The target is the copper tolerance protein, possibly a single domain of it, and the binder is a nanobody of 122 residues. Both are numbered sequentially along the chains shown here, not by an antibody scheme.

Target sequence: MSVSMNHQLENKMKTIKLALALAALSIAPAIAHDQHGHETFSAGEPGDPKKPARTVEIAMSEMSYEPSNITVERGEQIRFVLRNSGKEDHEFLLATTKENLEHAEVMKKHPHMEHDDPNGVRLAPSKTAEILWKFSKAGTFEFSCLIPDHRDYGMVGHVTVK

Starting nanobody sequence: QVQLVESGGGSVQPGESLRLSCQASGRVPTLYRMAWYRQAPGKQRELVARINYYGQAIYGDSAWGRFTISRDNTRNTVYLQMTSLNVEDTAVYYCNGAQRSESDPGGFYEYWGRGTQVTVSS

Predicted structure:
Amino acid sequence: MSVSMNHQLENKMKTIKLALALAALSIAPAIAHDQHGHETFSAGEPGDPKKPARTVEIAMSEMSYEPSNITVERGEQIRFVLRNSGKEDHEFLLATTKENLEHAEVMKKHPHMEHDDPNGVRLAPSKTAEILWKFSKAGTFEFSCLIPDHRDYGMVGHVTVK
Amino acid sequence: QVQLVESGGGSVQPGESLRLSCQASGRVPTLYRMAWYRQAPGKQRELVARINYYGQAIYGDSAWGRFTISRDNTRNTVYLQMTSLNVEDTAVYYCNGAQRSESDPGGFYEYWGRGTQVTVSS
Repeated sequence: MSVSMNHQLENKMKTIKLALALAALSIAPAIAHDQHGHETFSAGEPGDPKKPARTVEIAMSEMSYEPSNITVERGEQIRFVLRNSGKEDHEFLLATTKENLEHAEVMKKHPHMEHDDPNGVRLAPSKTAEILWKFSKAGTFEFSCLIPDHRDYGMVGHVTVK
Repeated sequence: QVQLVESGGGSVQPGESLRLSCQASGRVPTLYRMAWYRQAPGKQRELVARINYYGQAIYGDSAWGRFTISRDNTRNTVYLQMTSLNVEDTAVYYCNGAQRSESDPGGFYEYWGRGTQVTVSS
């Protein structure tokens, strides 16, 4: 039997310092997940993993995405493969420019707030993430890093949905 | 209290596959994220893969391209499908889960399994 003393000692509550924004995230987690998972999104909707997708690889680094401009067809499903090759944490948050600017102001007050939404991710250095997204609505949408100041320094890209 | 129980570990040869499972038992809350970590002898514990409640995953360098994390929220179970295993994958694999704190804004409870051994040897 393999018994690790670290496992039982590590099953403890940990407390993250920044409090007020995360209180809303803790109010009704089961109900919030259901509502959150069924909410409409301006940039489209979460993809169906049983359906084909075109893979788009995006490198994230200090204050940039490569590529930063992507064109997709309406109804197309994209598998974003996001790799943080920088030295800082970075985000990819897919929404409208208005929504991301509003969220960036919230993040200035609550920079440690974790987002657990299907339209984005925060990545530490050397990590890779996948976001499967269906672009059901025509228009131009934004992906940006909302860690304070990063978008202002130029960490923004766009998806044009024809 | 929540207990995480790993299974599916074992000994395999290079190039083979294993599927790890981890089921949460007890009074299981909503685990907004679950993960697999591993620790080889003499090395620090490292993230293999993490998955949120919506099925979105993050992979460490060692796992990307070869491993797939998935979860079944109705069974409180997380899986790790490992393919193309090599000797550097030999480690104890630990299941991890996180529950948001309702009484401490910004806080969370973190739970760890006891681990399951994966051995890849020629």

Every structure and every binding effect described here is computed, and none has been measured.

In the starting model, the nanobody meets two kinds of surface on the target. The first is a strand region. CDR2 pairs with it backbone to backbone, Ala57 with target Glu130 and Tyr59 with target Thr128, while the Ile58 side chain lies against target Val121, Leu123 and Lys127. Framework Trp64 covers target Val81, Thr128 and Glu130, and framework Asp61 forms a salt bridge with target Arg83. The second is a loop rich in acidic residues and histidines. Here binder Arg33 forms a salt bridge with target Glu114, binder Tyr32, Asn52 and Tyr54 sit against target Asp116, and the Gln56 side chain hydrogen-bonds to the backbone of target Pro118. CDR3 and the framework after it mostly touch the target's N-terminal segment, where binder Glu110 forms a salt bridge with target Lys14.

Round 1 tests Gly106→Asp in CDR3. The variant scores above the starting design and becomes the parent sequence. Gly106 has no side chain and only grazes target Ile16 and Leu18. In the new model, where the pose shifts, Asp106 lies against target His110 and His112, and its side chain hydrogen-bonds to the backbone of target Met113. A polar, acidic group probably suits this histidine-bearing loop better than a bare glycine.

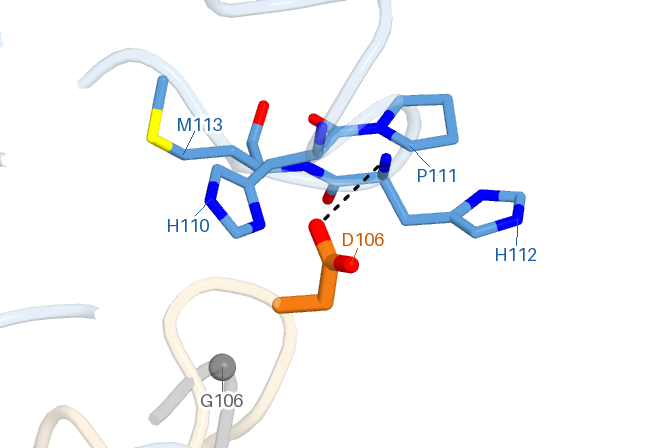
Gly106→Asp, with the old residue in gray, the new one in orange and target His110, Pro111, His112 and Met113 in blue. Only one of the repeated predictions is pictured each time, with dashes for its possible hydrogen bonds; a bond that most other predictions lack is treated as absent in the text.

Round 2 tests Ser103→Tyr, also in CDR3. It scores below the parent sequence, which stays in place. Neither the serine nor the tyrosine holds a lasting contact with the target, and although the pose moves, the contacts give no reason for the reduced predicted binding.

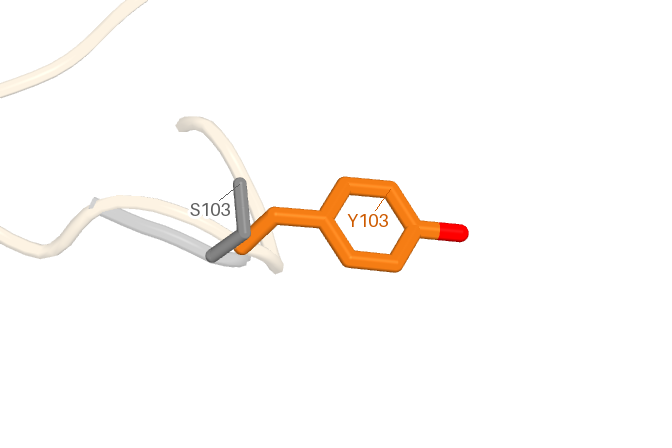
Ser103→Tyr on the binder, with no target residue close enough to be drawn.

Round 3 turns to CDR2 with Gln56→Val. Predicted binding is improved, and the mutation joins Gly106→Asp in the parent sequence. Gln56 hydrogen-bonds to the backbone of target Pro118 and rests against that proline. Val56 gives up the hydrogen bond but nestles against target Pro118, Val121 and Ile131. The likely reason is that a nonpolar side chain fits a nonpolar patch. Nearby, the binder's Asn52 side chain gains a hydrogen bond to the backbone of target Asp117.

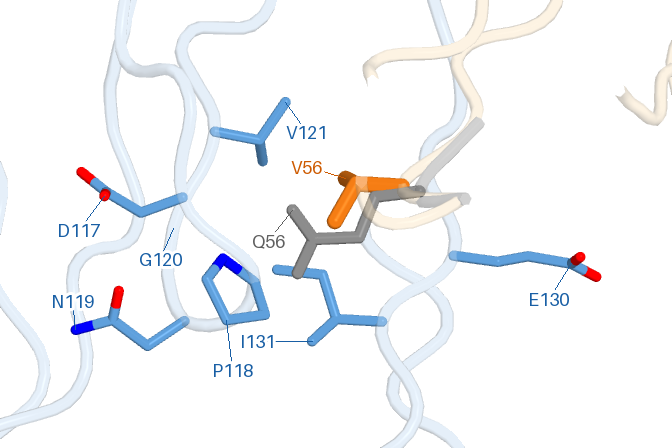
Gln56→Val beside target Asp117, Pro118, Asn119, Gly120, Val121, Glu130 and Ile131.

Round 4 examines Glu110→Tyr at the end of CDR3. The variant scores below the parent sequence and is not kept. In the parent model Glu110 no longer holds its starting salt bridge with target Lys14, and Tyr110 finds no stable partner either. Binder Arg33 even gains a salt bridge with target Asp116, so the contacts leave the lower score unexplained.

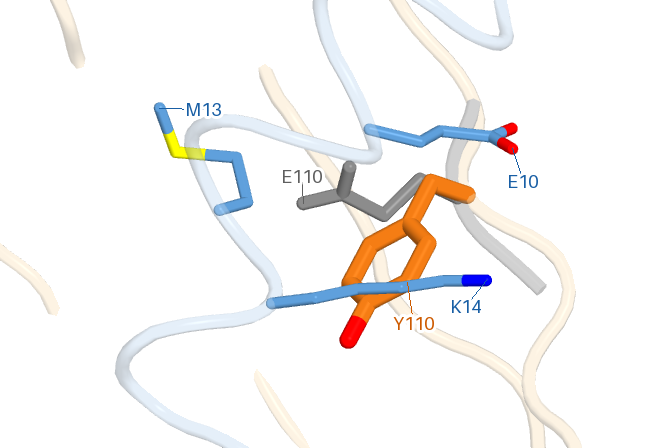
Glu110→Tyr, with target Glu10, Met13 and Lys14 drawn.

Round 5 replaces one CDR3 aromatic with another, Phe108→Tyr. Predicted binding is essentially unchanged, and the parent sequence stands. Phe108 makes only marginal contact with target Glu114, whereas Tyr108 leans on target Ile16 in a shifted pose. The two side chains are close in size and both aromatic, which may be why little changes.

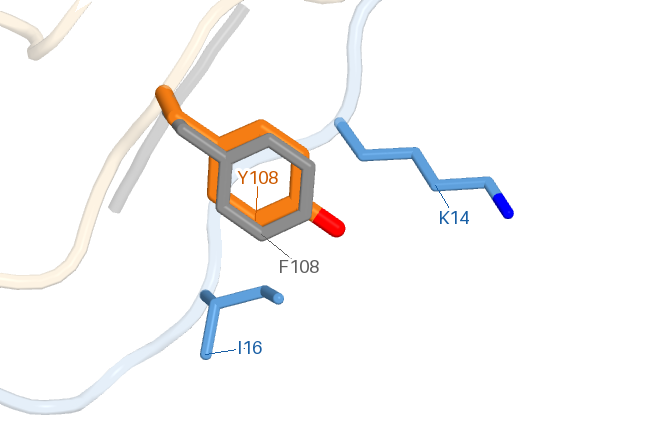
Phe108→Tyr near target Lys14 and Ile16.

Round 6 returns to position 106 with Asp106→Ile. Predicted binding is greatly reduced, and Asp106 stays. The aspartate's contacts with target His110 and His112 disappear, as does its hydrogen bond to the backbone of target Met113, and Ile106 settles against nothing. An aliphatic side chain cannot replace the polar contacts made here, a plausible cause of the large drop.

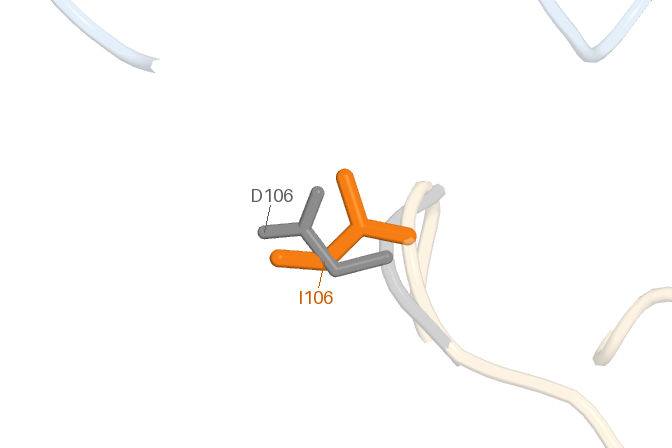
Asp106→Ile on the binder, with no target residue close enough to be drawn.

Round 7 places a larger residue in the middle of CDR2, Ile58→Tyr. The variant scores far below the parent sequence and is set aside. Ile58 sits against target Val121, Leu123 and Lys127. With Tyr58 the modelling gives no reliable arrangement, so its contacts cannot be read. The bulk of an aromatic ring may be too much for this spot.

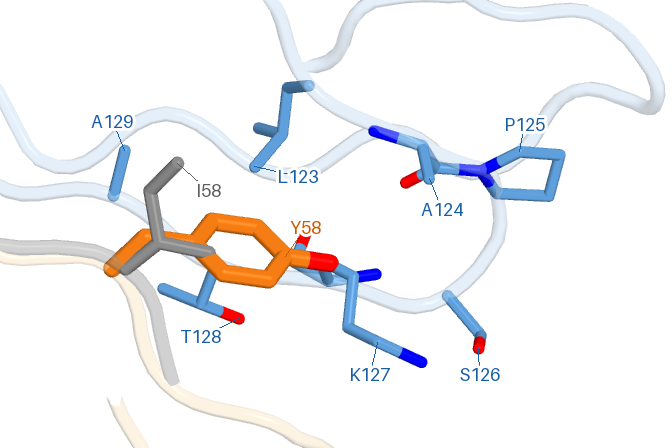
Ile58→Tyr laid onto the parent pose, with target Leu123 through Ala129 drawn.

Round 8 tries a milder change at the same position, Ile58→Leu. Its score is level with that of the parent sequence, which keeps its isoleucine. Leu58 still lies against target Leu123 and Lys127 but loses target Val121. Leucine is as large as isoleucine and equally nonpolar, which probably explains why it is tolerated.

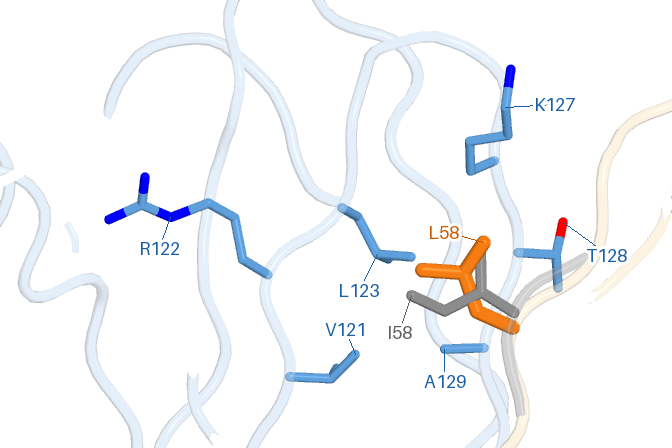
Ile58→Leu with target Val121, Arg122, Leu123, Lys127, Thr128 and Ala129.

Round 9 makes a small change in CDR2, Asn52→Asp. Predicted binding falls sharply, and Asn52 remains. The asparagine side chain hydrogen-bonds to the backbone of target Asp117; Asp52 loses that bond and only brushes target Asp116 and Asp117. The two side chains are similar in size, so the likely culprit is the added negative charge beside two target acids.

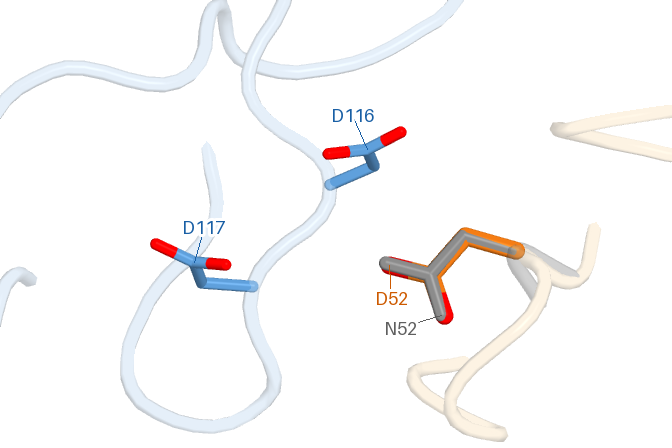
Asn52→Asp beside target Asp116 and Asp117.

Round 10 combines Ile58→Phe, Tyr59→Asn and Phe108→Val. The triple variant scores far below the parent sequence and is dropped. In the parent, Ile58 covers the nonpolar strand patch, Tyr59 pairs through its backbone with target Thr128, and Phe108 is peripheral. No dependable pose emerges for the variant. Phe58 brings the same kind of bulk as Tyr58, but the round cannot separate its effect from the other two.

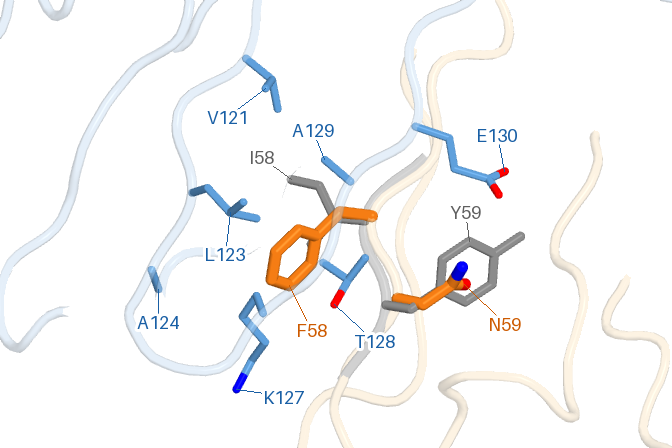
Ile58→Phe and Tyr59→Asn laid onto the parent pose, with target Val121, Leu123, Ala124 and Lys127 through Glu130.

Round 11 tests Ala57→Trp in CDR2. Predicted binding is much reduced, and Ala57 stays. Trp57 keeps the backbone pairing with target Glu130 and also covers that residue, while binder Tyr59 gains a hydrogen bond to it. Yet framework Trp64 loses its contacts with target Val81 and Glu130. The large indole perhaps crowds its surroundings, costing more than it adds.

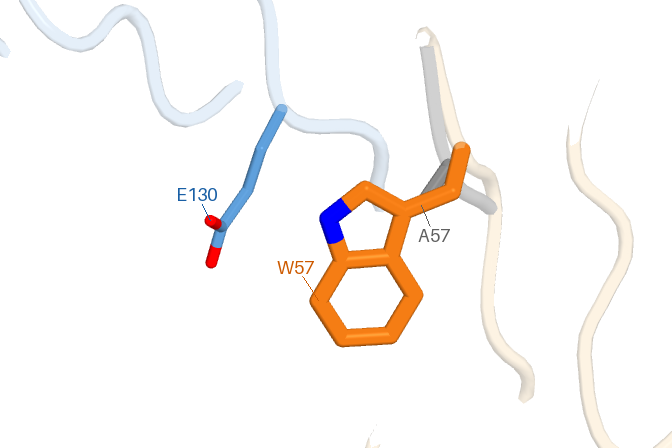
Ala57→Trp beside target Glu130.

Round 12 brings together Ala57→Pro, Arg100→Ser and Pro105→Leu. The variant scores far below the parent sequence, which is retained. Before the change, Ala57 pairs with target Glu130, the Arg100 side chain hydrogen-bonds to the backbone of target Glu114 and forms a salt bridge with target Asp116, and Pro105 rests on target His110. The altered design has no trustworthy pose. Losing the positive charge of Arg100 is one plausible cause, but the three mutations cannot be told apart.

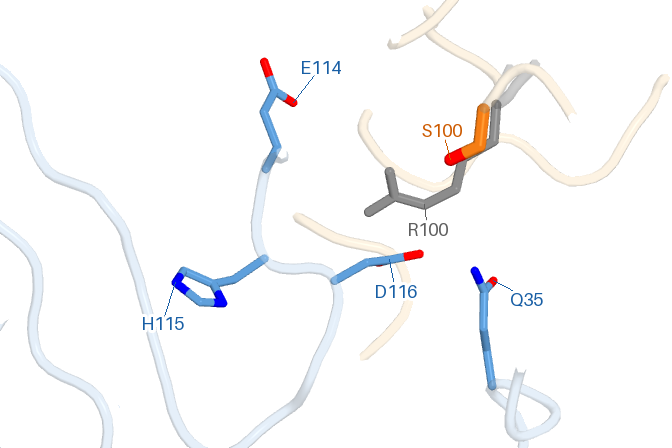
Arg100→Ser laid onto the parent pose, with target Gln35, Glu114, His115 and Asp116.

Round 13 exchanges aromatics in CDR2, Tyr53→Trp. Predicted binding is about the same, and the parent sequence is kept. Tyr53 only skims target Asp116, and Trp53 only skims target His33. A side chain at the margin of the interface has little to gain or lose.

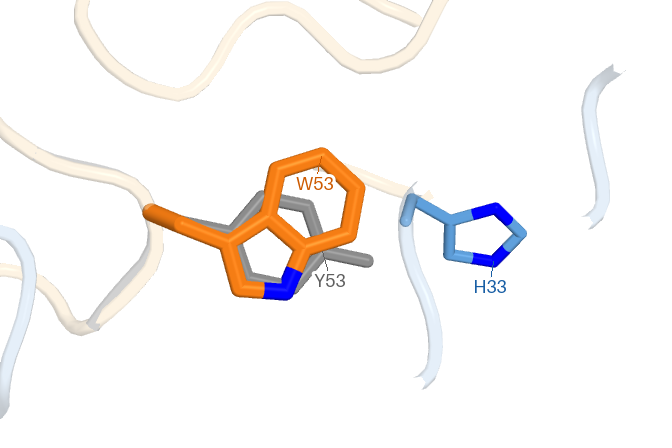
Tyr53→Trp near target His33.

Round 14 joins Tyr32→Arg in CDR1, Ala57→Leu in CDR2 and Glu110→Tyr in CDR3. The triple variant scores above the parent sequence, and all three mutations are carried forward. Tyr32 hydrogen-bonds to target Glu114 and lies against it and target Asp116; Arg32 instead forms a salt bridge with Asp116. Leu57 keeps the backbone pairing with target Glu130 and adds side-chain contact there. Tyr110 still has no lasting contact, and binder Asp106 now also touches target Met113. A positive charge facing target acids is a reasonable partial explanation, but no single mutation can claim the gain, and Glu110→Tyr lowers the score when tested alone in round 4.

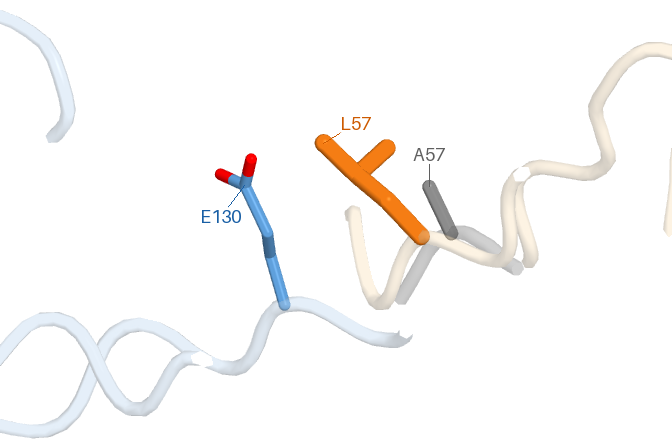
Ala57→Leu beside target Glu130.

Round 15 repeats Phe108→Tyr in the new parent sequence. Predicted binding is again roughly unchanged, and Phe108 stays. Phe108 now rests on target Asp116; Tyr108 does the same and adds a hydrogen bond to it. Meanwhile binder Arg32 exchanges its salt bridge with Asp116 for looser contact, and Asp106 loses target Met113. These losses may offset the new hydrogen bond.

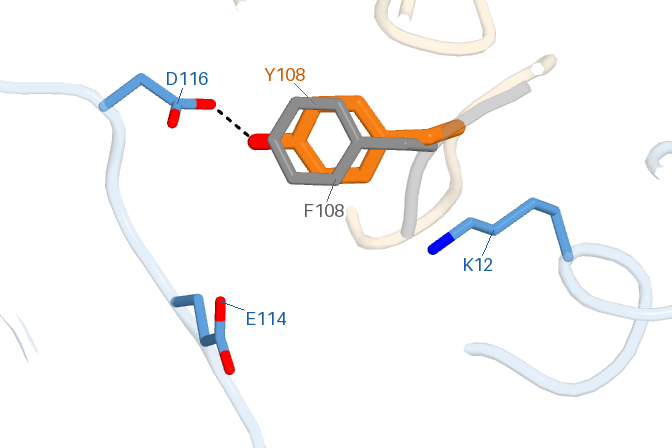
Phe108→Tyr with target Lys12, Glu114 and Asp116.

Round 16 tests Gly107→Arg in CDR3. The score hardly differs from that of the parent sequence, which is left as it is. Neither Gly107 nor Arg107 holds a stable contact with the target, so the added charge apparently finds no partner.

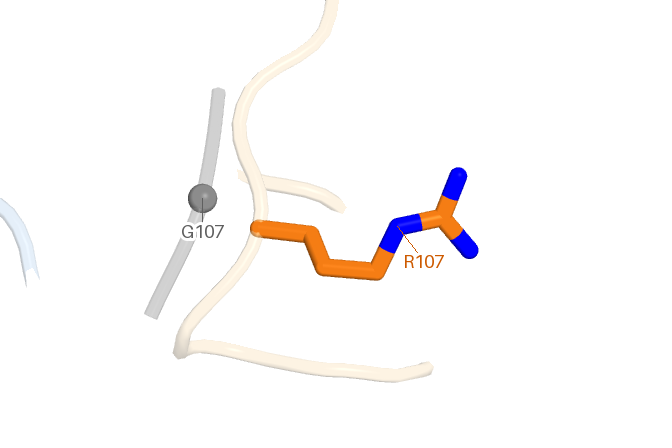
Gly107→Arg on the binder, with no target residue close enough to be drawn.

The best design is therefore the parent sequence from round 14, carrying Tyr32→Arg, Gln56→Val, Ala57→Leu, Gly106→Asp and Glu110→Tyr. Its predicted binding is far better than that of the starting design.

Final nanobody sequence: QVQLVESGGGSVQPGESLRLSCQASGRVPTLRRMAWYRQAPGKQRELVARINYYGVLIYGDSAWGRFTISRDNTRNTVYLQMTSLNVEDTAVYYCNGAQRSESDPDGFYYYWGRGTQVTVSS

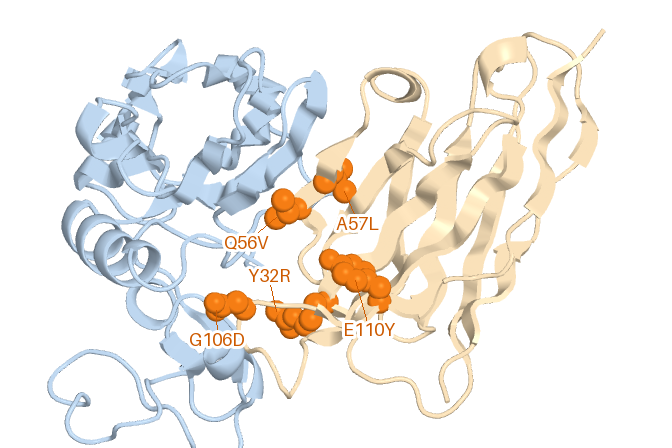
The whole final complex, with the target in pale blue, the binder in pale orange and the side chains that differ from the start as orange spheres.

Taken together, the predictions favor a binder that treats the two surfaces differently. Against the strands, CDR2 needs modest nonpolar side chains: valine at 56, and isoleucine or leucine at 58, where tyrosine fails alone and phenylalanine appears in a failed triple. Position 57 pairs through its backbone and accepts alanine; leucine works there within a combination, while tryptophan is strongly disfavored. Trp64 and the salt bridge between binder Asp61 and target Arg83 persist in the final model, though neither residue is tested by mutation.

Against the acidic loop, the predictions favor positive charge. Arg32, Arg33 and Arg100 all face target Asp116, and Arg33 also reaches target Glu114, although the benefit of Arg32 is never isolated. Asn52 should stay neutral, since an aspartate there meets target Asp116 and Asp117. Acidity does suit position 106, where aspartate reaches target His110 and Met113 and both glycine and isoleucine score lower. Position 108 accepts phenylalanine or tyrosine. Positions 53 and 107 offer little leverage in the single changes tried, Ser103 is better not replaced by tyrosine, and the value of Tyr110 remains unsettled.